An arginine on a strand of the target, an HTH hxlR-type domain-containing protein, offers a binder three things at once: a positive charge, a long side chain to lean on, and a backbone open to hydrogen bonding. Here a 72-residue minibinder is fitted against it. All structures and effects come from a prediction model, so real binding may differ.

Target: MDVKNSCDDPCPIARSLAVAGDAWSILILRDAHAGIARFDQFRKSLGIAPTMLTRRLAALTEEGLLEKRRYSEHPPREEYLLTAAGRDFLPVLFMIGAWGRQYRGGGKLTRFFDAQTGTEIKAVAVDEITGAKIGTRPMRIVTPDES

Starting binder: MEKTFKNREEFEEFLKTVTPENSYTLNLLGEEYVLFRDDETGKIMVESMPVEEKDKEFDEGFEEGKVSVVPN

In silico complex, binder last:
């Protein structure tokens, strides 16, 4: 599927995939949330071909999930930092991880802890209004042309 | 192994050998970069920029003996 052509789709999932719908983009965002910011750091962490990394970093920057910041003038050096939109992707990463842990688990897996309480983070998605876990209540889908 | 370049001519001959399938750690004026050939444009890149964008840094690097590469 060519997710780049889905940005005008009324489906919010399709719109999200147009921006972050490939594996490298997701993994770059994961690494950025872990504090990786430099081109060479991303390359070493991901094992990604430099050509692909250039394209993905440029796309994430153009779409407003990362921004370039110069941190050295001689020689000029840049970092790729999360924007507000990029930082707000963290719960999405956690839900991907929660699914993966349940259905693709086994062996040693990365664990995340609340730095203040010391307890392990267990991510779930809930409806803000009902408090119910997503997927446990009947659902009706409404498209934009329903009046 | 690390290869240090005496001048721009030697470096440009090296660039002819760079393919999309290989990349190098470039040491330029004491900083490390990723040097590679972009497989769509055919351009030599220093991270996100074409190598030509760093001509001034390369001129200085050649004069100081601070241009070298190591295969990745």
């Amino acid at each position: 599927m060519d997710v780049k052509n889905s940005c005008d789709d009324p489906c919010p999932i399709a719109r999200s995939l147009a921006v972050a719908g490939d594996a490298w983009s997701i993994l770059i965002l994961r690494d950025a949330h872990a504090g990786i910011a430099r081109f060479d750091q991303f390359r070493k962490s991901l094992g990604i071909a430099p050509t692909m990394l250039t394209r993905r970093l440029a796309a994430l920057t153009e779409e407003g999930l990362l921004e370039k910041r110069r941190y050295s003038e001689h020689p000029p050096r840049e970092e790729y930092l999360l924007t507000a939109a990029g930082r707000d992707f963290l719960p999405v990463l956690f839900m991907i991880g929660a699914w993966g842990r349940q259905y693709r688990g086994g062996g040693k897996l990365t664990r995340f802890f609340d730095a203040q309480t010391g307890t392990e983070i267990k991510a779930v998605a809930v409806d803000e209004i009902t408090g119910a876990k997503i997927g446990t209540r009947p659902m009706r889908i409404v498209t934009p042309d329903e009046s | 192994m690390e290869k240090t370049f005496k001048n721009r001519e030697e470096f440009e001959e090296f660039l002819k050998t760079v393919t999309p399938e290989n990349s190098y750690t470039l040491n330029l004026l004491g900083e490390e970069y990723v040097l590679f050939r972009d497989d769509e444009t055919g351009k030599i890149m220093v991270e996100s920029m074409p190598v030509e964008e760093k001509d001034k840094e390369f001129d200085e690097g050649f004069e100081e003996g601070k241009v070298s590469v190591v295969p990745n």

That arginine is R77, and the binder's third strand runs from it past target F39 and P50 toward R55. Each mutant is compared with the parent, meaning the best design so far, and its changes are dropped unless I say otherwise.

## D39E

Binder loop residue D39 rests on target T51, hydrogen-bonds to it through the backbone, and pairs with R55. The mutant should bind about as well as the parent. Glutamate only grazes T51, but binder L29 gains contact with target P75, perhaps compensating.

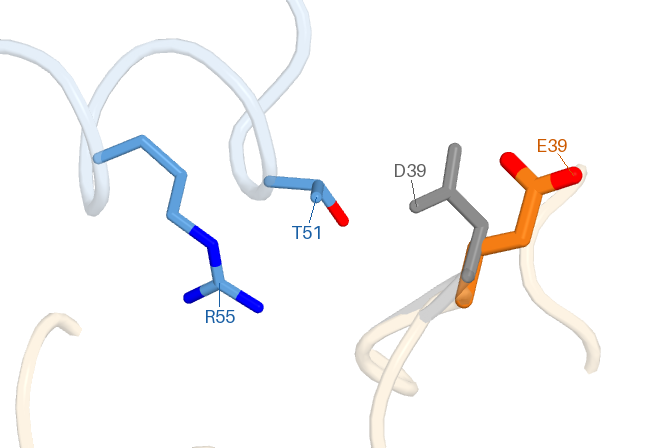
D39E near target T51 and R55, with the old side chain gray, the new one orange and target residues blue. The close-ups each come from a single predicted structure, whose polar contacts are dashed; the description keeps to bonds found in a majority of the models.

## N72W

The binder's terminal N72 just brushes target R43. With tryptophan, binding probably stays about the same. The ring lies against target R43 and K44, and binder S23 hydrogen-bonds to R43, but contacts at a chain end may be worth little.

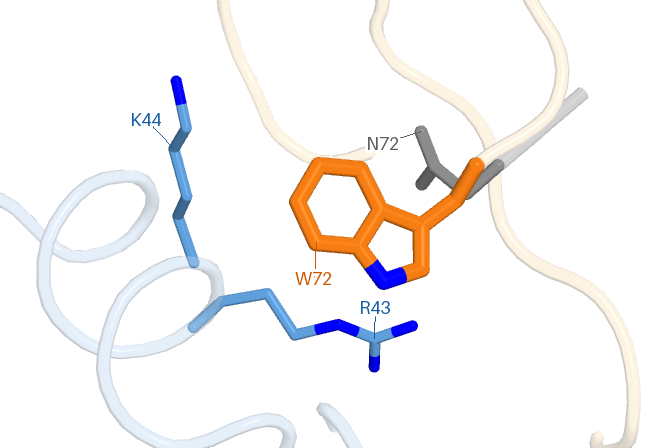
N72W beside target R43 and K44.

## F36S/E40W/E47M

Binder F36 covers target F39, P50 and T51, E40 pairs with target R55, and E47 touches F39 and pairs with R77. As a result of these changes, much predicted affinity is lost. No reliable pose emerges, so the missing ring and missing charges can't be weighed separately.

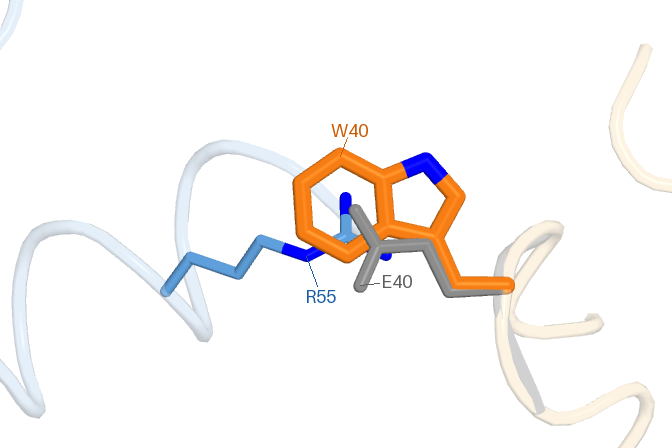
E40W laid onto the parent's pose, near target R55.

## F36E

Now only F36 changes, over target F39, P50 and T51. This mutant should bind far less tightly. Its placement is uncertain, but a charge plausibly suits this largely nonpolar patch poorly.

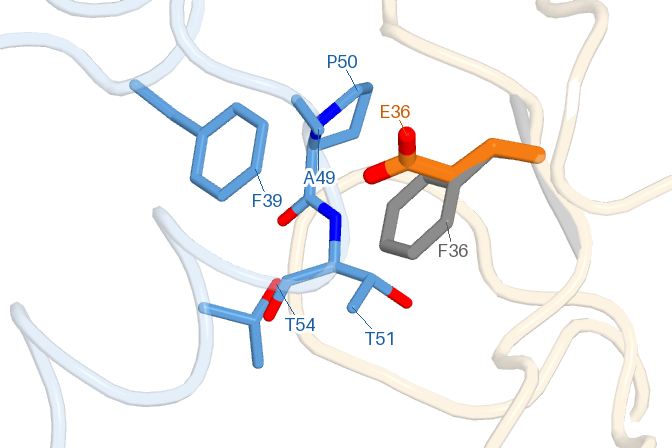
F36E laid onto the parent's pose, near target F39, P50 and T51.

## K54F

K54, on the binder's second helix, hardly reaches target P76. Binding probably improves greatly, and this becomes the parent. Phenylalanine settles against P76, likely because aromatic faces pack well on proline rings. Binder M49 also meets P76, while S48 hydrogen-bonds to target E78 and E32 pairs with target K44.

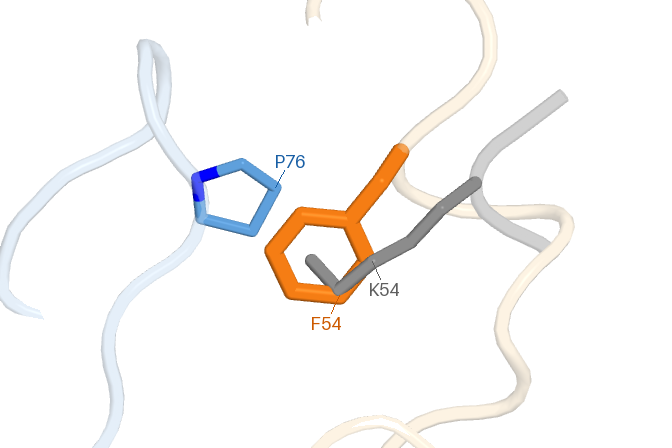
K54F beside target P76.

## Y33R/V34Y/E47K

Binder Y33 leans on target R77, V34 nestles among target F39, D40, R43 and P50, and E47 touches F39. Predicted affinity falls sharply, with no dependable pose. Positive charges near R77 or crowding at position 34 could each be responsible.

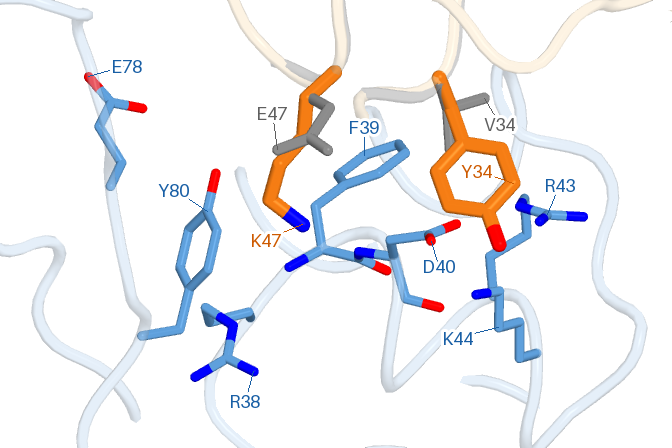
V34Y and E47K laid onto the parent's pose, near target F39, D40 and R43.

## E32P

Binder E32 makes a backbone hydrogen bond to target R77 and pairs with K44, but sits near the like-charged D40. The mutant should bind about as tightly as the parent. Proline keeps the backbone bond, and losing both an attraction and a repulsion may even out.

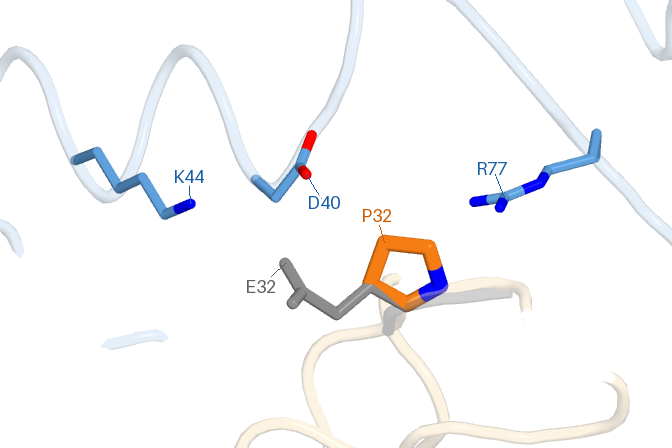
E32P near target D40, K44 and R77.

## E32P/N72E

The same proline, at the backbone link to target R77, comes with a change to N72, which skims target R43. Binding probably persists unchanged. E72 forms a salt bridge with R43 while binder V34 loses contact with it, possibly an even trade.

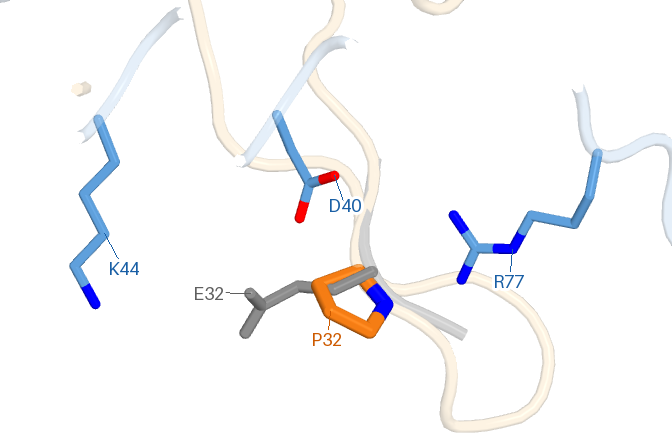
E32P in the double mutant, near target D40, K44 and R77.

## F36L

Binder F36 still spans target F39, P50 and T51. With leucine, affinity is expected to drop. It reaches P50 and T51 but misses F39, and binder D39 loses a hydrogen bond to T51. In this parent, the ring's reach seems useful.

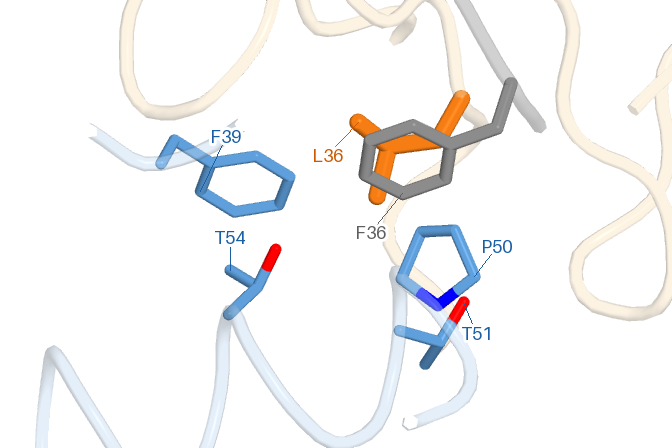
F36L near target F39, P50 and T51.

## Y33F/E57W

Binder Y33 lies on target R77, and helix residue E57 on target P75 and P76. The mutant should bind more tightly, and it becomes the parent. F33 adds P75, W57 adds target H74, and binder L28, L29 and E31 also close on P75. Better nonpolar cover for this loop is the likely gain, though neither change can claim it alone.

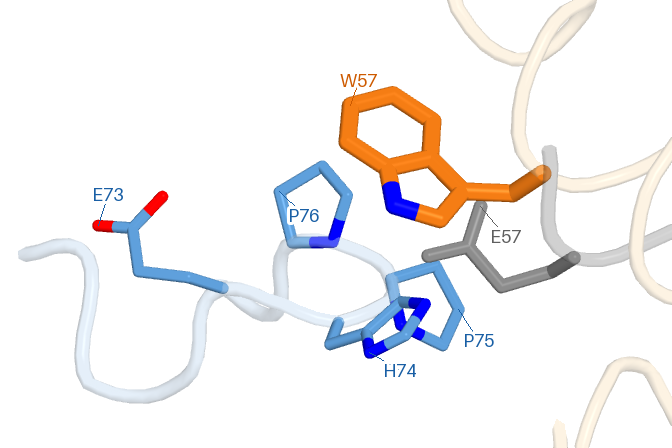
E57W against target H74, P75 and P76.

## L28M/F33D/D38L

Binder L28 and F33 touch target P75, F33 also meets R77, and D38 bonds with target T51 and R55. Binding probably deteriorates severely. Without a trustworthy pose, I can only suspect the charge beside P75 and the removal of a partner for R55.

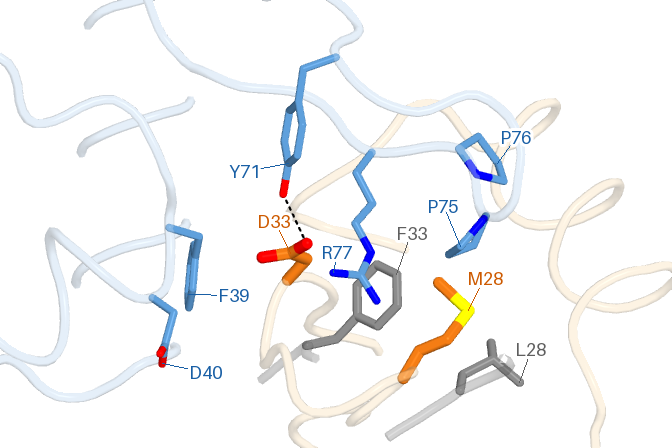
F33D and L28M near target P75, P76 and R77.

## E32P/M49L

Binder E32 holds the backbone bond to target R77, while M49 lightly contacts target R70, P76 and E78. Predicted affinity is lost. Both positions keep their contacts, so the cost may be indirect: binder L29 and E31 leave target P75 and D38 loses its bridge to R55, although binder D39 gains hydrogen bonds to T51.

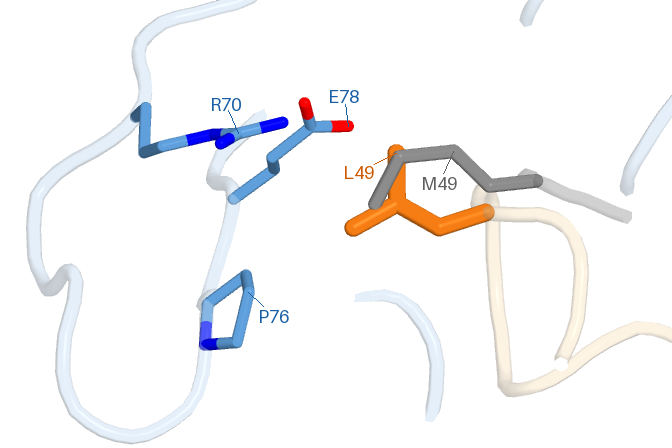
M49L near target R70, P76 and E78.

## L28F/E47W

Binder L28 sits on target P75, and E47 on target F39. This mutant should bind much more weakly. Both rings retain those partners and W47 reaches target R77, but binder E32 loses its backbone bond there. The added bulk may displace the strand.

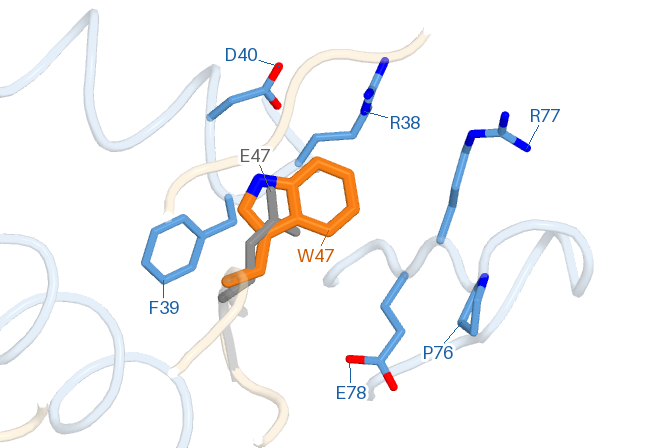
E47W near target F39, D40 and R77.

## E32D/F33A/F36S

Binder E32 bonds to target R77, F33 covers P75 and R77, and F36 now rests only on target P50 and T51. Binding probably holds steady. D32 keeps the backbone bond, A33 scarcely meets R77, and S36 retains P50. Binder L29 gains target H74 and S48 bonds to target Y80, but the contacts don't fully explain how two rings can be spared.

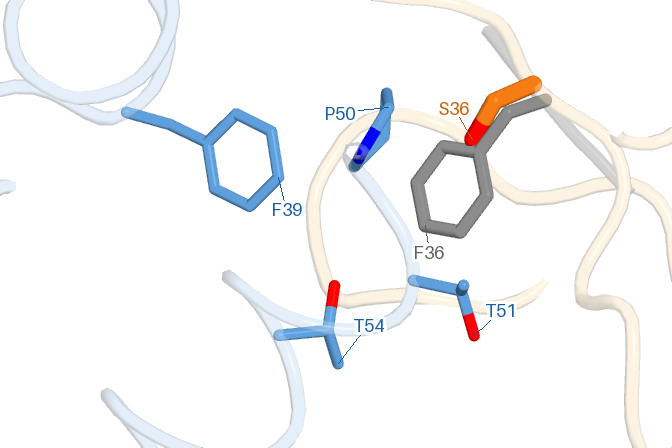
F36S near target F39, P50 and T51.

## E32P on the current parent

E32's contact here is just the backbone bond to target R77. Predicted affinity is neither gained nor lost. Proline preserves the bond, suggesting that M49L, alone or with the proline, caused that pair's earlier loss.

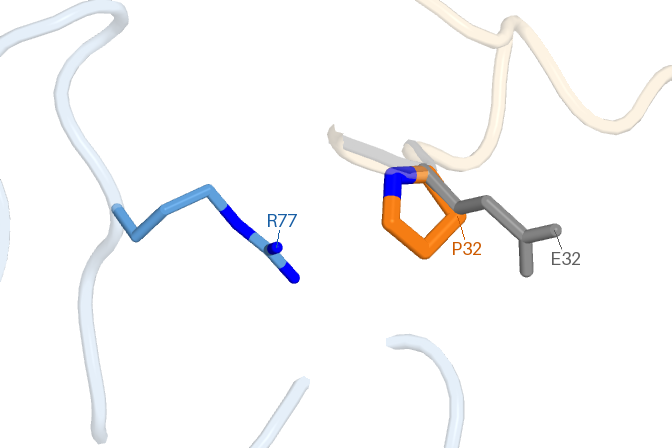
E32P beside target R77.

## E32P/E47D/M49L

Binder E47, against target F39, changes along with E32 at target R77 and M49 near R70, P76 and E78. The mutant should bind more tightly, and all three changes carry forward. P32 and L49 keep the old contacts, while D47 retains F39 and gains a salt bridge to R77, despite nearby target D40. Comparison with E32P/M49L credits E47D in this setting, perhaps because the shorter acid lines up better with R77.

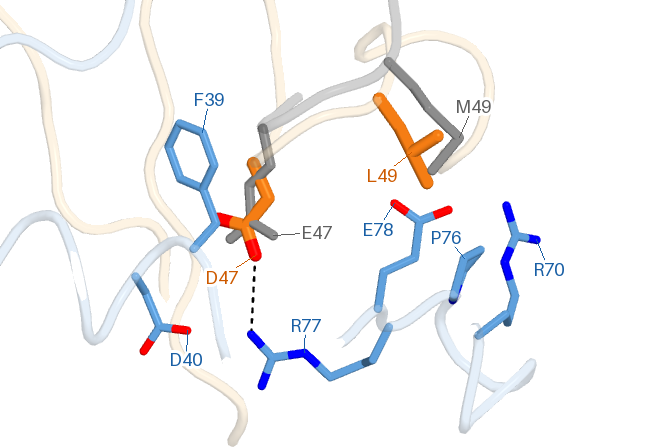
E47D and M49L near target F39, D40, P76 and R77.

## E31D/F33A/L49G

Binder E31 pairs with target R77, F33 lies across P75 and R77, and L49 grazes target R70, P76 and E78. Binding probably weakens. D31 keeps the salt bridge, but A33 gives up most of its packing and G49 has no stable contact. Lost packing or a looser loop could explain it, though F33A is tolerated in other company.

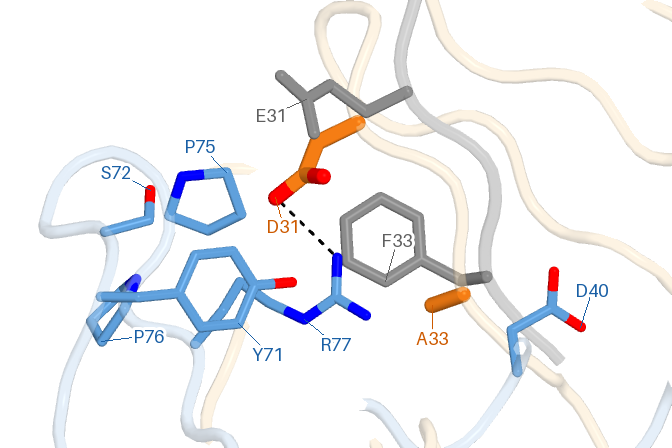
E31D and F33A near target P75 and R77.

## What the target wants

The best design is E32P/Y33F/E47D/M49L/K54F/E57W, predicted to bind far better than the start, with a confidently modelled interface.

Final binder: MEKTFKNREEFEEFLKTVTPENSYTLNLLGEPFVLFRDDETGKIMVDSLPVEEFDKWFDEGFEEGKVSVVPN

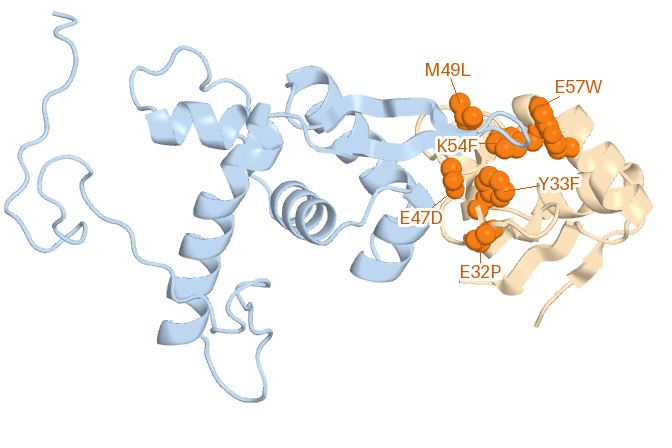
The final complex, with the target pale blue, the binder pale orange and changed side chains as orange spheres.

The predictions favor aromatic side chains at binder positions 54 and 57, over the target's H74, P75 and P76 loop, with the cleanest evidence for F54. Around target R77, they favor acids at 31 and 47, particularly aspartate at 47, and a backbone hydrogen bond from 32, where glutamate, aspartate and proline all serve. The best design also keeps a compact V34 against target F39 and P50, and acids at 38 and 40 facing target R55.

Phenylalanine suits binder positions 33 and 36, although one mutant does without both. Avoid charge at 36, and be wary of charge at 33, extra bulk at 28, 34 or 47, lysine at 47, and stripping the acids near R55. Each of those further warnings rests on large predicted losses in mutants with several changes.